Client: The target is a DUF2750 domain-containing protein from Microbulbifer agarilyticus: MDDTPEEAQQRHLLFMQHLIEHGVAWALHNGEGLANWQTGDGDLLLPLWSSCNAAESALANFEGYEPIQIGKKDLLDQVLPAAESHGMWIGTNLNSSLAGLDVPAAYLKEVVSSGRSS

My starting nanobody, numbered sequentially, is: QVQLVESGGSLVQPGGSLRLSCAASGRTSRVYAMGWFRQAPGKEREFVAAISLSGGTTNYADSAKGRFTLSRDNTKNTVYLQMNSLKPDDTAVYYCAAGSEGVYPYNEFIYFYWGQGTQVTVSS

Predicted starting complex, target first:
Amino acid sequence: MDDTPEEAQQRHLLFMQHLIEHGVAWALHNGEGLANWQTGDGDLLLPLWSSCNAAESALANFEGYEPIQIGKKDLLDQVLPAAESHGMWIGTNLNSSLAGLDVPAAYLKEVVSSGRSS
Amino acid sequence: QVQLVESGGSLVQPGGSLRLSCAASGRTSRVYAMGWFRQAPGKEREFVAAISLSGGTTNYADSAKGRFTLSRDNTKNTVYLQMNSLKPDDTAVYYCAAGSEGVYPYNEFIYFYWGQGTQVTVSS
């Protein structure tokens, strides 16, 4: 357990600020797809980060992955709609132990497309 | 998904009281806090109050302290905002919000479900 509620929320808020300002995110990719996994509750989780360095901090958890930047068009047209259709949660700036906050993909899709309200 | 339905907004005279309700339905297992924000015409949306669903801890904006009380129904995912000593400055659309239990309860980005809002108008 390498995380506190304050640290997790700070990273989440940094992710949200960056997403709203720039419309881009970083993920991990292995040539076949973006890193994702099923949580103990049975939910699917897709991690996204606000910077390359933040995504790189999690690389030890994934064999054969590399950071990739996802632009606004790809977030809105492909990544977030696909995540929403699968009922996925988005991990926001998870730390090196993959701890942190997550939010529904539908929420992030709304934020990127229209601003801050659901 | 979670749906939030607000009710209780009305027209009231200064000094009056109103009680707002917000019922959460759907998959609520990841909802750890519920609260209220408000937006007056021409102003940014602002935090009013929030309650932790795990521990019952409440947080209030300075403008609400002493006049508003946030409570929950232990048997339902429903919260209530009792608003007393209402002033014209309290006129706004009041939004229910649900999301993460937070160190930063005033920050709207830890709330990822939002209601459509209920209008409160304080006027003679």

Where do they meet?

Consultant: All structures and binding effects here are computed, not measured. The binder's CDR3 lies across a target helix bearing Gln9, His12, Leu13 and Met16, and a neighboring patch of Trp89, Val103, Pro104 and Tyr107. In CDR1, Arg27 forms a salt bridge with target Asp43, and Arg30 with Asp43 and Asp102.

Client: What about Arg30Leu with Phe109Thr in the binder?

Consultant: That is expected to hurt badly, and no reliable pose emerges. Leucine cannot make Arg30's salt bridges, and threonine offers less surface than the CDR3 ring lying against target Met16 and Ile20. Either could be responsible.

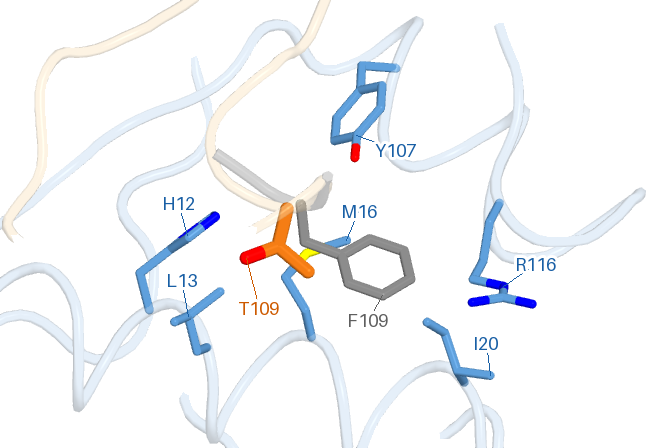
Phe109Thr, overlaid on the earlier pose near target Met16 and Ile20, with the old side chain gray, the new orange and target residues blue. Each close-up shows one of several predicted models, with close polar atoms joined by dashes; the discussion ignores those that don't recur across predictions.

Client: And Pro105Ile with Phe112Tyr, in CDR3?

Consultant: This candidate is expected to be a stronger binder and becomes the baseline. Tyr112 keeps phenylalanine's contacts with target Trp89, Val103, Pro104 and Tyr107, while neither residue at 105 holds a contact. Target Gln9 gains a hydrogen bond from binder Ser100 but loses those to the binder's 103 and 104 backbone, so the contacts offer no clear explanation.

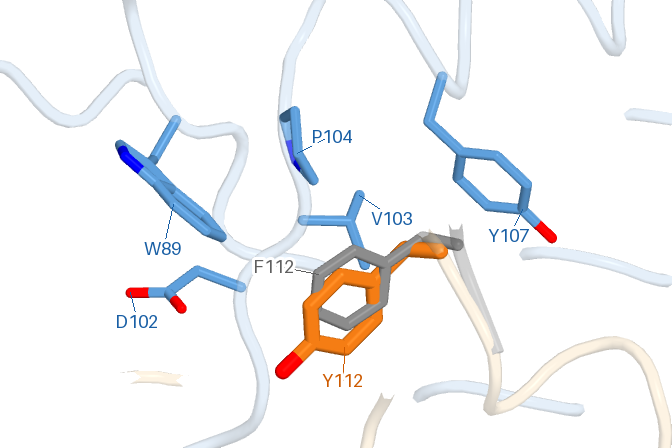
Phe112Tyr beside target Trp89, Val103, Pro104 and Tyr107.

Client: Ile110Val with Tyr113Phe?

Consultant: These are expected to help, and both carry forward. Val110 adds target Gln9 to isoleucine's Leu13 contact, and Phe113 adds Trp89 to tyrosine's Pro104 contact. The lost backbone bonds to Gln9 return. Slightly smaller, nonpolar side chains may settle in more closely.

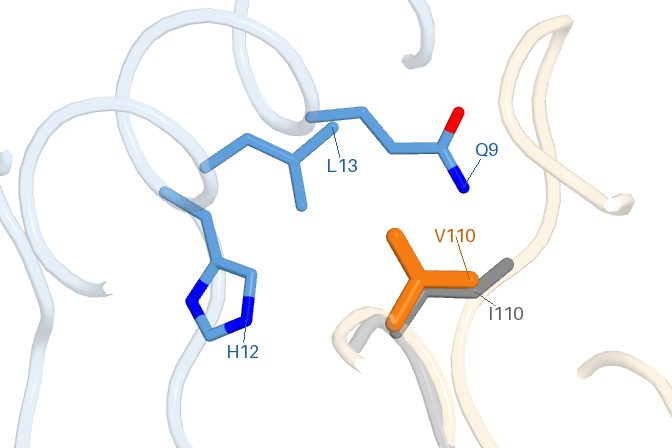
Ile110Val beside target Gln9, His12 and Leu13.

Client: How do Asn107Asp and Val110Ile fare?

Consultant: The expectation is a weaker binder. Asn107 rests against target Leu13, whereas aspartate only grazes it, and Ile110 keeps Gln9 but loses Leu13. Binder Ser100 and Glu101 also lose their hydrogen bonds to Gln9, despite some new packing elsewhere. A charge may sit poorly beside leucine.

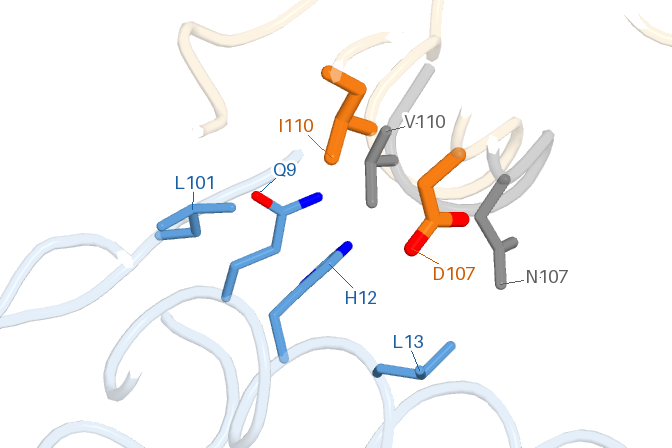
Val110Ile and Asn107Asp near target Gln9 and Leu13.

Client: Suppose Tyr32Arg joins those two substitutions.

Consultant: That combination is expected to hurt much more, with similar losses at target Gln9 and Leu13. The extra drop points to Arg32, but neither residue at this CDR1 position has a steady target contact, leaving the cause unclear.

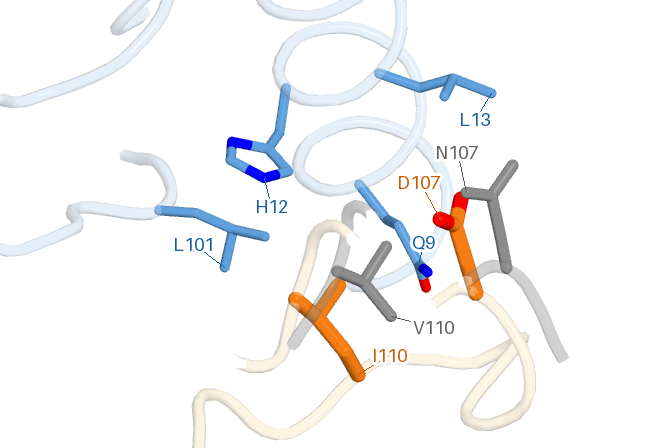
Val110Ile and Asn107Asp in the Tyr32Arg candidate, near target Gln9 and Leu13.

Client: Glu101Val with Ile105Met?

Consultant: They are expected to hurt. Val101 keeps the backbone hydrogen bond to target Gln9, and Met105 loses only a glancing touch there. Such small contact changes don't explain the result.

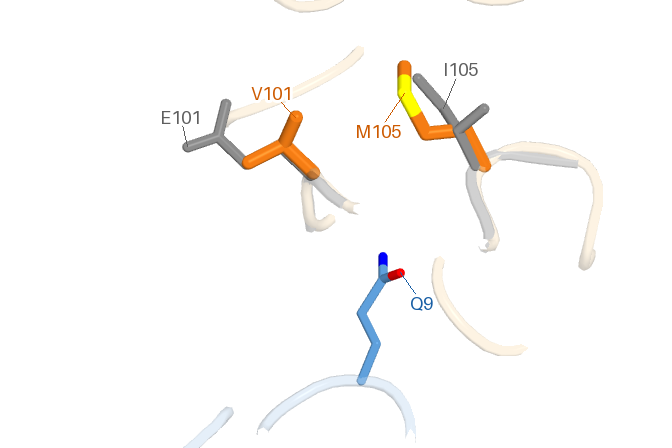
Glu101Val and Ile105Met near target Gln9.

Client: What happens with Tyr104Leu and Tyr111Phe?

Consultant: A far weaker binder is expected, with its placement uncertain. Binder Tyr104 covers target Gln9, Gln10 and Leu13 and hydrogen-bonds to Gln10, a side-chain bond leucine cannot make. Tyr111 only brushes target Tyr107, so I suspect position 104 more.

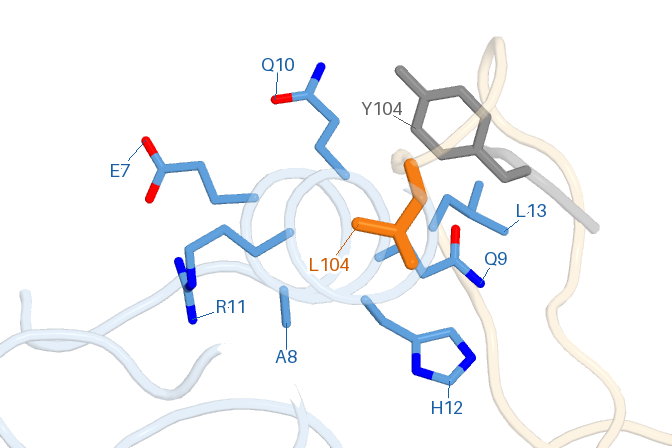
Tyr104Leu, overlaid on the earlier pose near target Gln9, Gln10 and Leu13.

Client: And Tyr104Leu with Val110Ile instead?

Consultant: This too is expected to hurt severely, again without a dependable pose. Both positions normally touch target Gln9 and Leu13. The repeat suggests a purely nonpolar leucine suits this glutamine-rich spot poorly, though it is never tested alone.

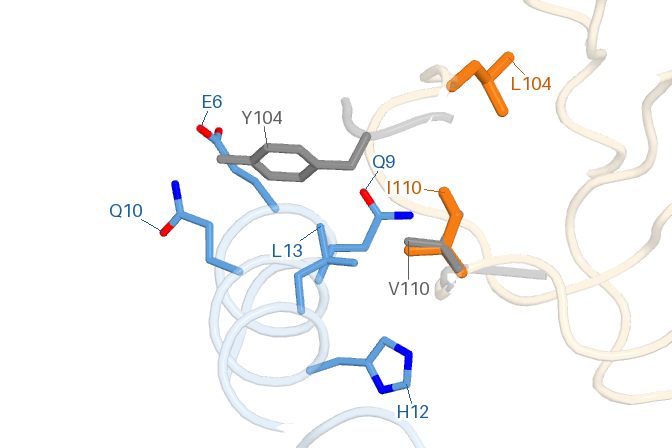
Tyr104Leu and Val110Ile, overlaid on the earlier pose near target Gln9 and Leu13.

Client: Tyr111Ser with Phe113Pro?

Consultant: Expect a much weaker binder, with no settled placement. Two rings disappear, including the one against target Trp89 and Pro104, and proline may distort the end of CDR3.

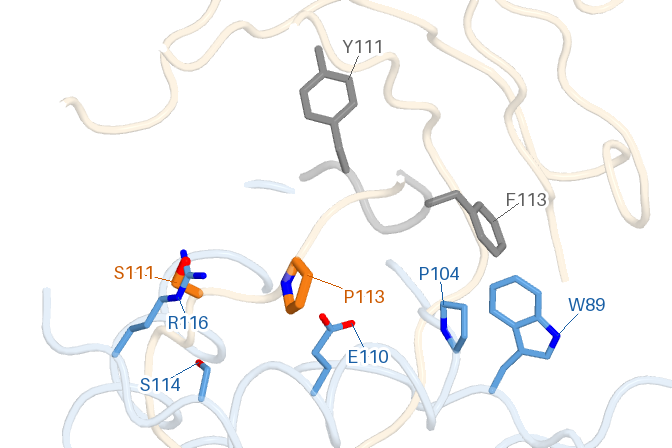
Phe113Pro and Tyr111Ser, overlaid on the earlier pose near target Trp89 and Pro104.

Client: What about Ile105Val, Tyr111Pro and Phe113Leu?

Consultant: The trio is expected to hurt greatly, and its pose is unreliable. Positions 105 and 111 hardly meet the target, but proline constrains the backbone, and Leu113 lacks a flat face for target Trp89 and Pro104. Either might matter.

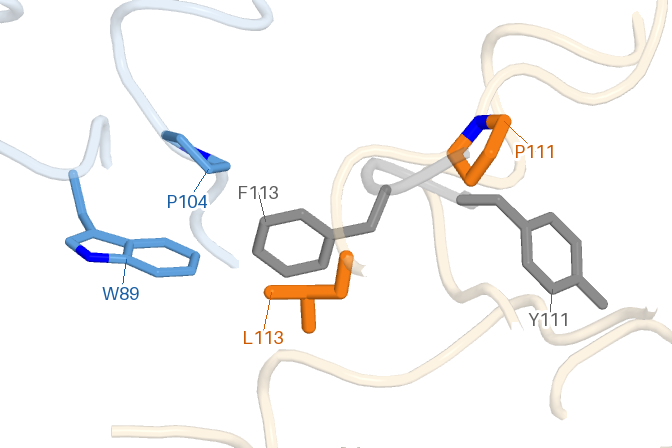
Phe113Leu and Tyr111Pro near target Trp89 and Pro104.

Client: Arg30Tyr, Ser100Trp and Tyr112Asp?

Consultant: This is expected to be a far weaker binder, with no trustworthy pose. It removes Arg30's salt bridges to the target's aspartates and Ser100's bond to Gln9. It also puts a charge where Tyr112 meets target Val103, Pro104 and Tyr107, a largely nonpolar surface.

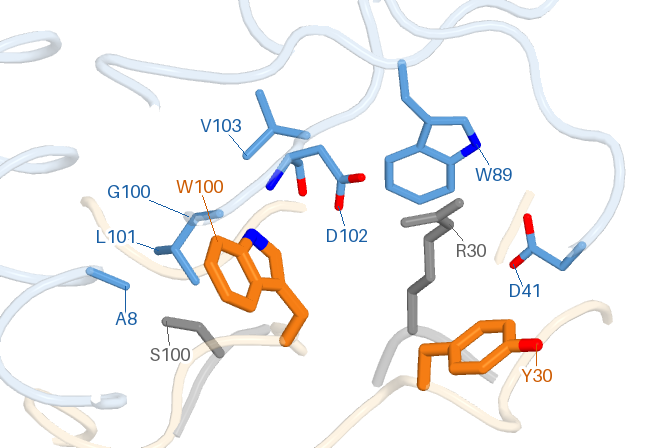
Arg30Tyr and Ser100Trp, overlaid on the earlier pose near target Asp41, Leu101 and Asp102.

Client: Glu101Pro with Glu108Leu?

Consultant: They are expected to hurt considerably, leaving the pose unresolved. Glu108 only skims target Tyr107, but Glu101's backbone bonds to target Gln9. Proline, rigid and lacking an amide hydrogen, could disrupt that arrangement.

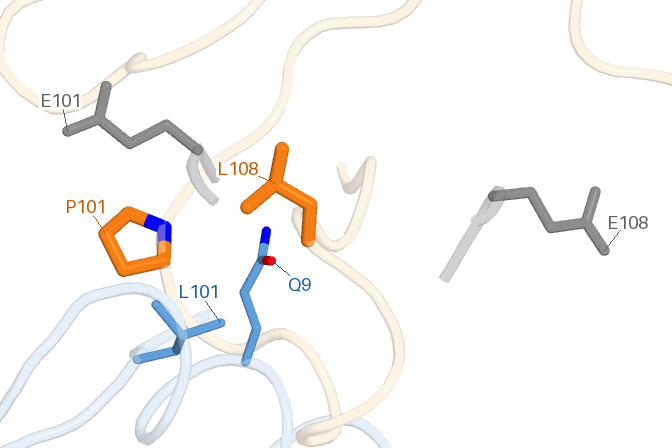
Glu101Pro and Glu108Leu, overlaid on the earlier pose near target Gln9 and Leu101.

Client: How about Tyr104Asn with Tyr112Met?

Consultant: A much weaker binder is expected. Asn104 hydrogen-bonds to target Gln9 and still touches Leu13, but loses Gln10, while binder Val103 loses its backbone bond to Gln9. Met112 keeps tyrosine's partners, though a flexible chain may fit them less well than a ring.

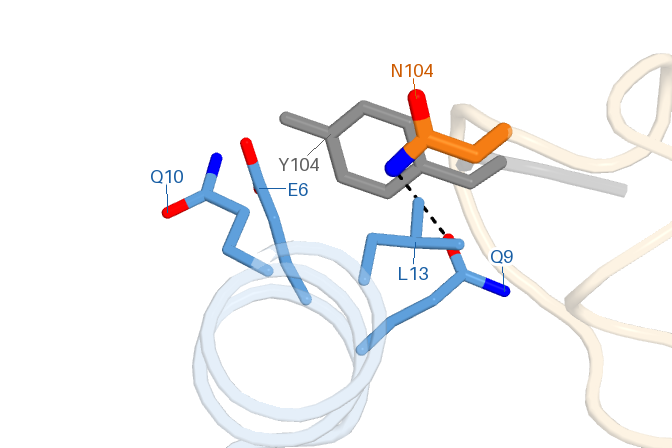
Tyr104Asn beside target Gln9, Gln10 and Leu13.

Client: Ser100Phe, Phe109Leu and Val110Leu?

Consultant: Together they are expected to help, and this becomes the baseline. Phe100 gives up serine's bond to target Gln9 but touches target Val103 as well as Leu101. Leu109 trades target Ile20 for Leu13, keeping Met16 and its backbone bond to His12, and Leu110 adds His12. Better nonpolar packing plausibly outweighs the losses, which include backbone bonds to Gln9 and binder Asn107's contact with Leu13.

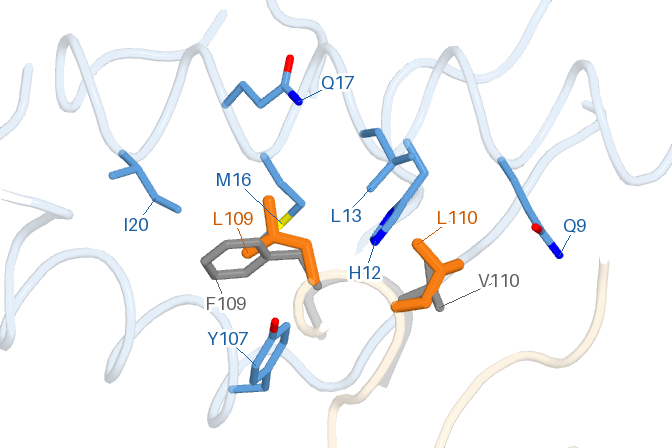
Phe109Leu and Val110Leu beside target His12, Leu13 and Met16.

Client: Glu101Ser, Tyr104Arg and Tyr112Leu?

Consultant: These are expected to hurt heavily, and no convincing pose forms. Serine could keep the backbone bond to target Gln9, but the rings against target Gln10 and Leu13 and against the Trp89 patch both vanish. Blame cannot be divided.

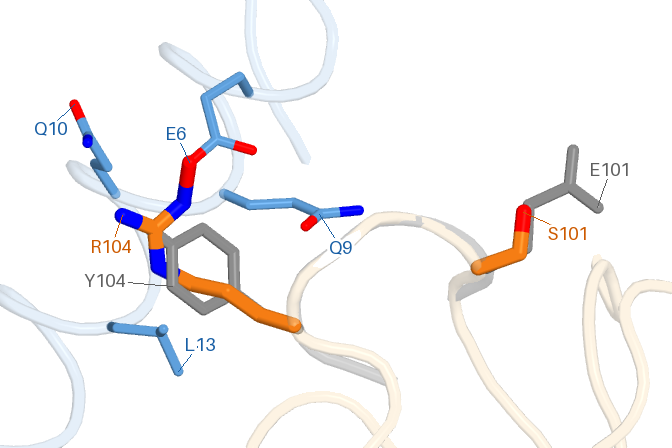
Tyr104Arg and Glu101Ser near target Gln9, Gln10 and Leu13.

Client: Arg30Gln with Tyr112Glu?

Consultant: The expected result is a far weaker binder of uncertain placement. Neutral glutamine cannot form salt bridges with target Asp43 and Asp102, and glutamate brings charge to the nonpolar patch Tyr112 covers.

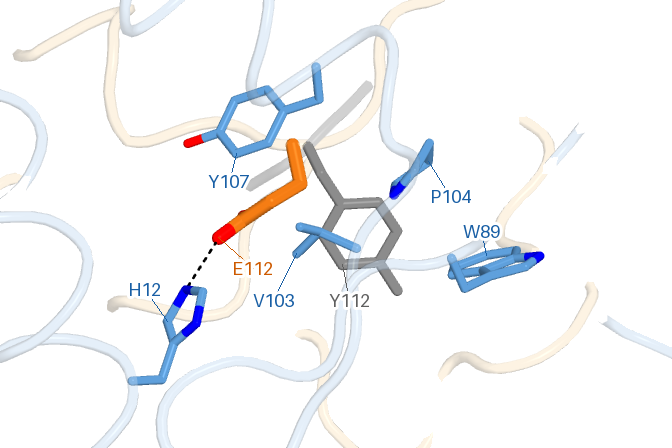
Tyr112Glu beside target Trp89, Val103, Pro104 and Tyr107.

Client: Tyr104Trp, Leu109Phe and Tyr111Trp?

Consultant: That set is expected to hurt a lot. Trp104 reaches target Glu6 but loses the hydrogen bond to Gln10. Trp111 loses the backbone bond that Tyr111 now makes to target Tyr107. Phe109 trades Leu13 for Ile20, and Leu110 loses target His12. Extra bulk may displace the loop.

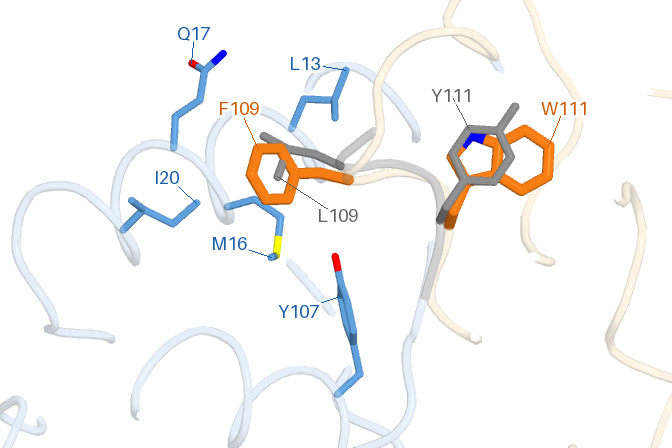
Leu109Phe and Tyr111Trp near target Met16, Ile20 and Tyr107.

Client: Tyr104Asn, Leu109Phe and Phe113Tyr?

Consultant: These are expected to make little difference, so the baseline stays. Asn104 bonds to target Gln9 instead of Gln10, Phe109 again trades Leu13 for Ile20, and Tyr113 keeps target Pro104. Asparagine can evidently be tolerated at 104, which casts suspicion on Met112 earlier, although the surrounding residues differ.

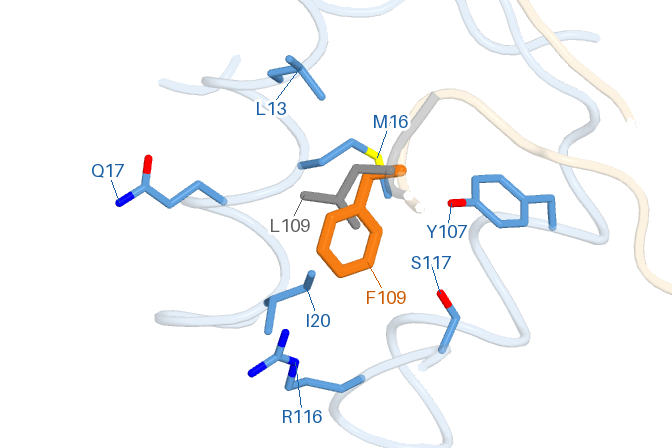
Leu109Phe beside target Leu13, Met16 and Ile20.

Client: Which design is best overall?

Consultant: The one carrying Ser100Phe, Pro105Ile, Phe109Leu, Ile110Leu, Phe112Tyr and Tyr113Phe. It has a confidently predicted interface and is expected to be a far stronger binder than the start: QVQLVESGGSLVQPGGSLRLSCAASGRTSRVYAMGWFRQAPGKEREFVAAISLSGGTTNYADSAKGRFTLSRDNTKNTVYLQMNSLKPDDTAVYYCAAGFEGVYIYNELLYYFWGQGTQVTVSS

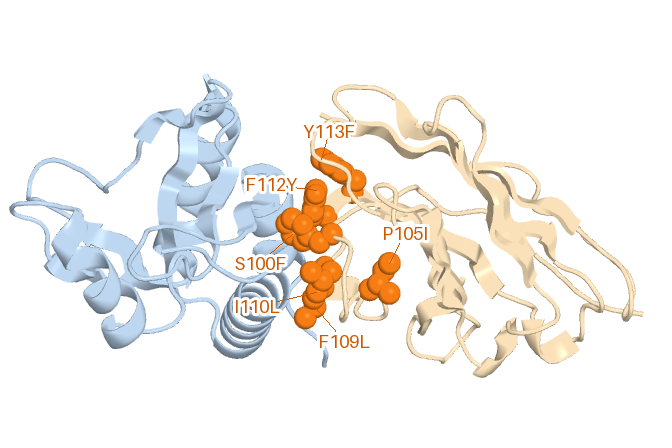
The final complex, with the target pale blue, the binder pale orange and changed side chains as orange spheres.

Client: What does this target want from a binder?

Consultant: The predictions favor keeping binder Arg27 and Arg30 opposite the target's aspartates, with nonpolar CDR3 side chains filling the adjoining surface. That means Phe100 against target Leu101 and Val103, leucine or phenylalanine at 109 against Met16, and Leu110 against His12 and Leu13. They favor rings at 112 and 113 over the target's Pro104 patch, and a hydrogen-bonding residue at 104, tyrosine or possibly asparagine, facing Gln9 and Gln10. Binder Glu101 and Tyr111 contribute backbone bonds and are best kept.

They disfavor losing the charge at binder position 30, acids at 107 or 112, arginine at 32, proline at 101, 111 or 113, and leucine, arginine or tryptophan at 104. Since substitutions come in groups, each individual preference remains an inference.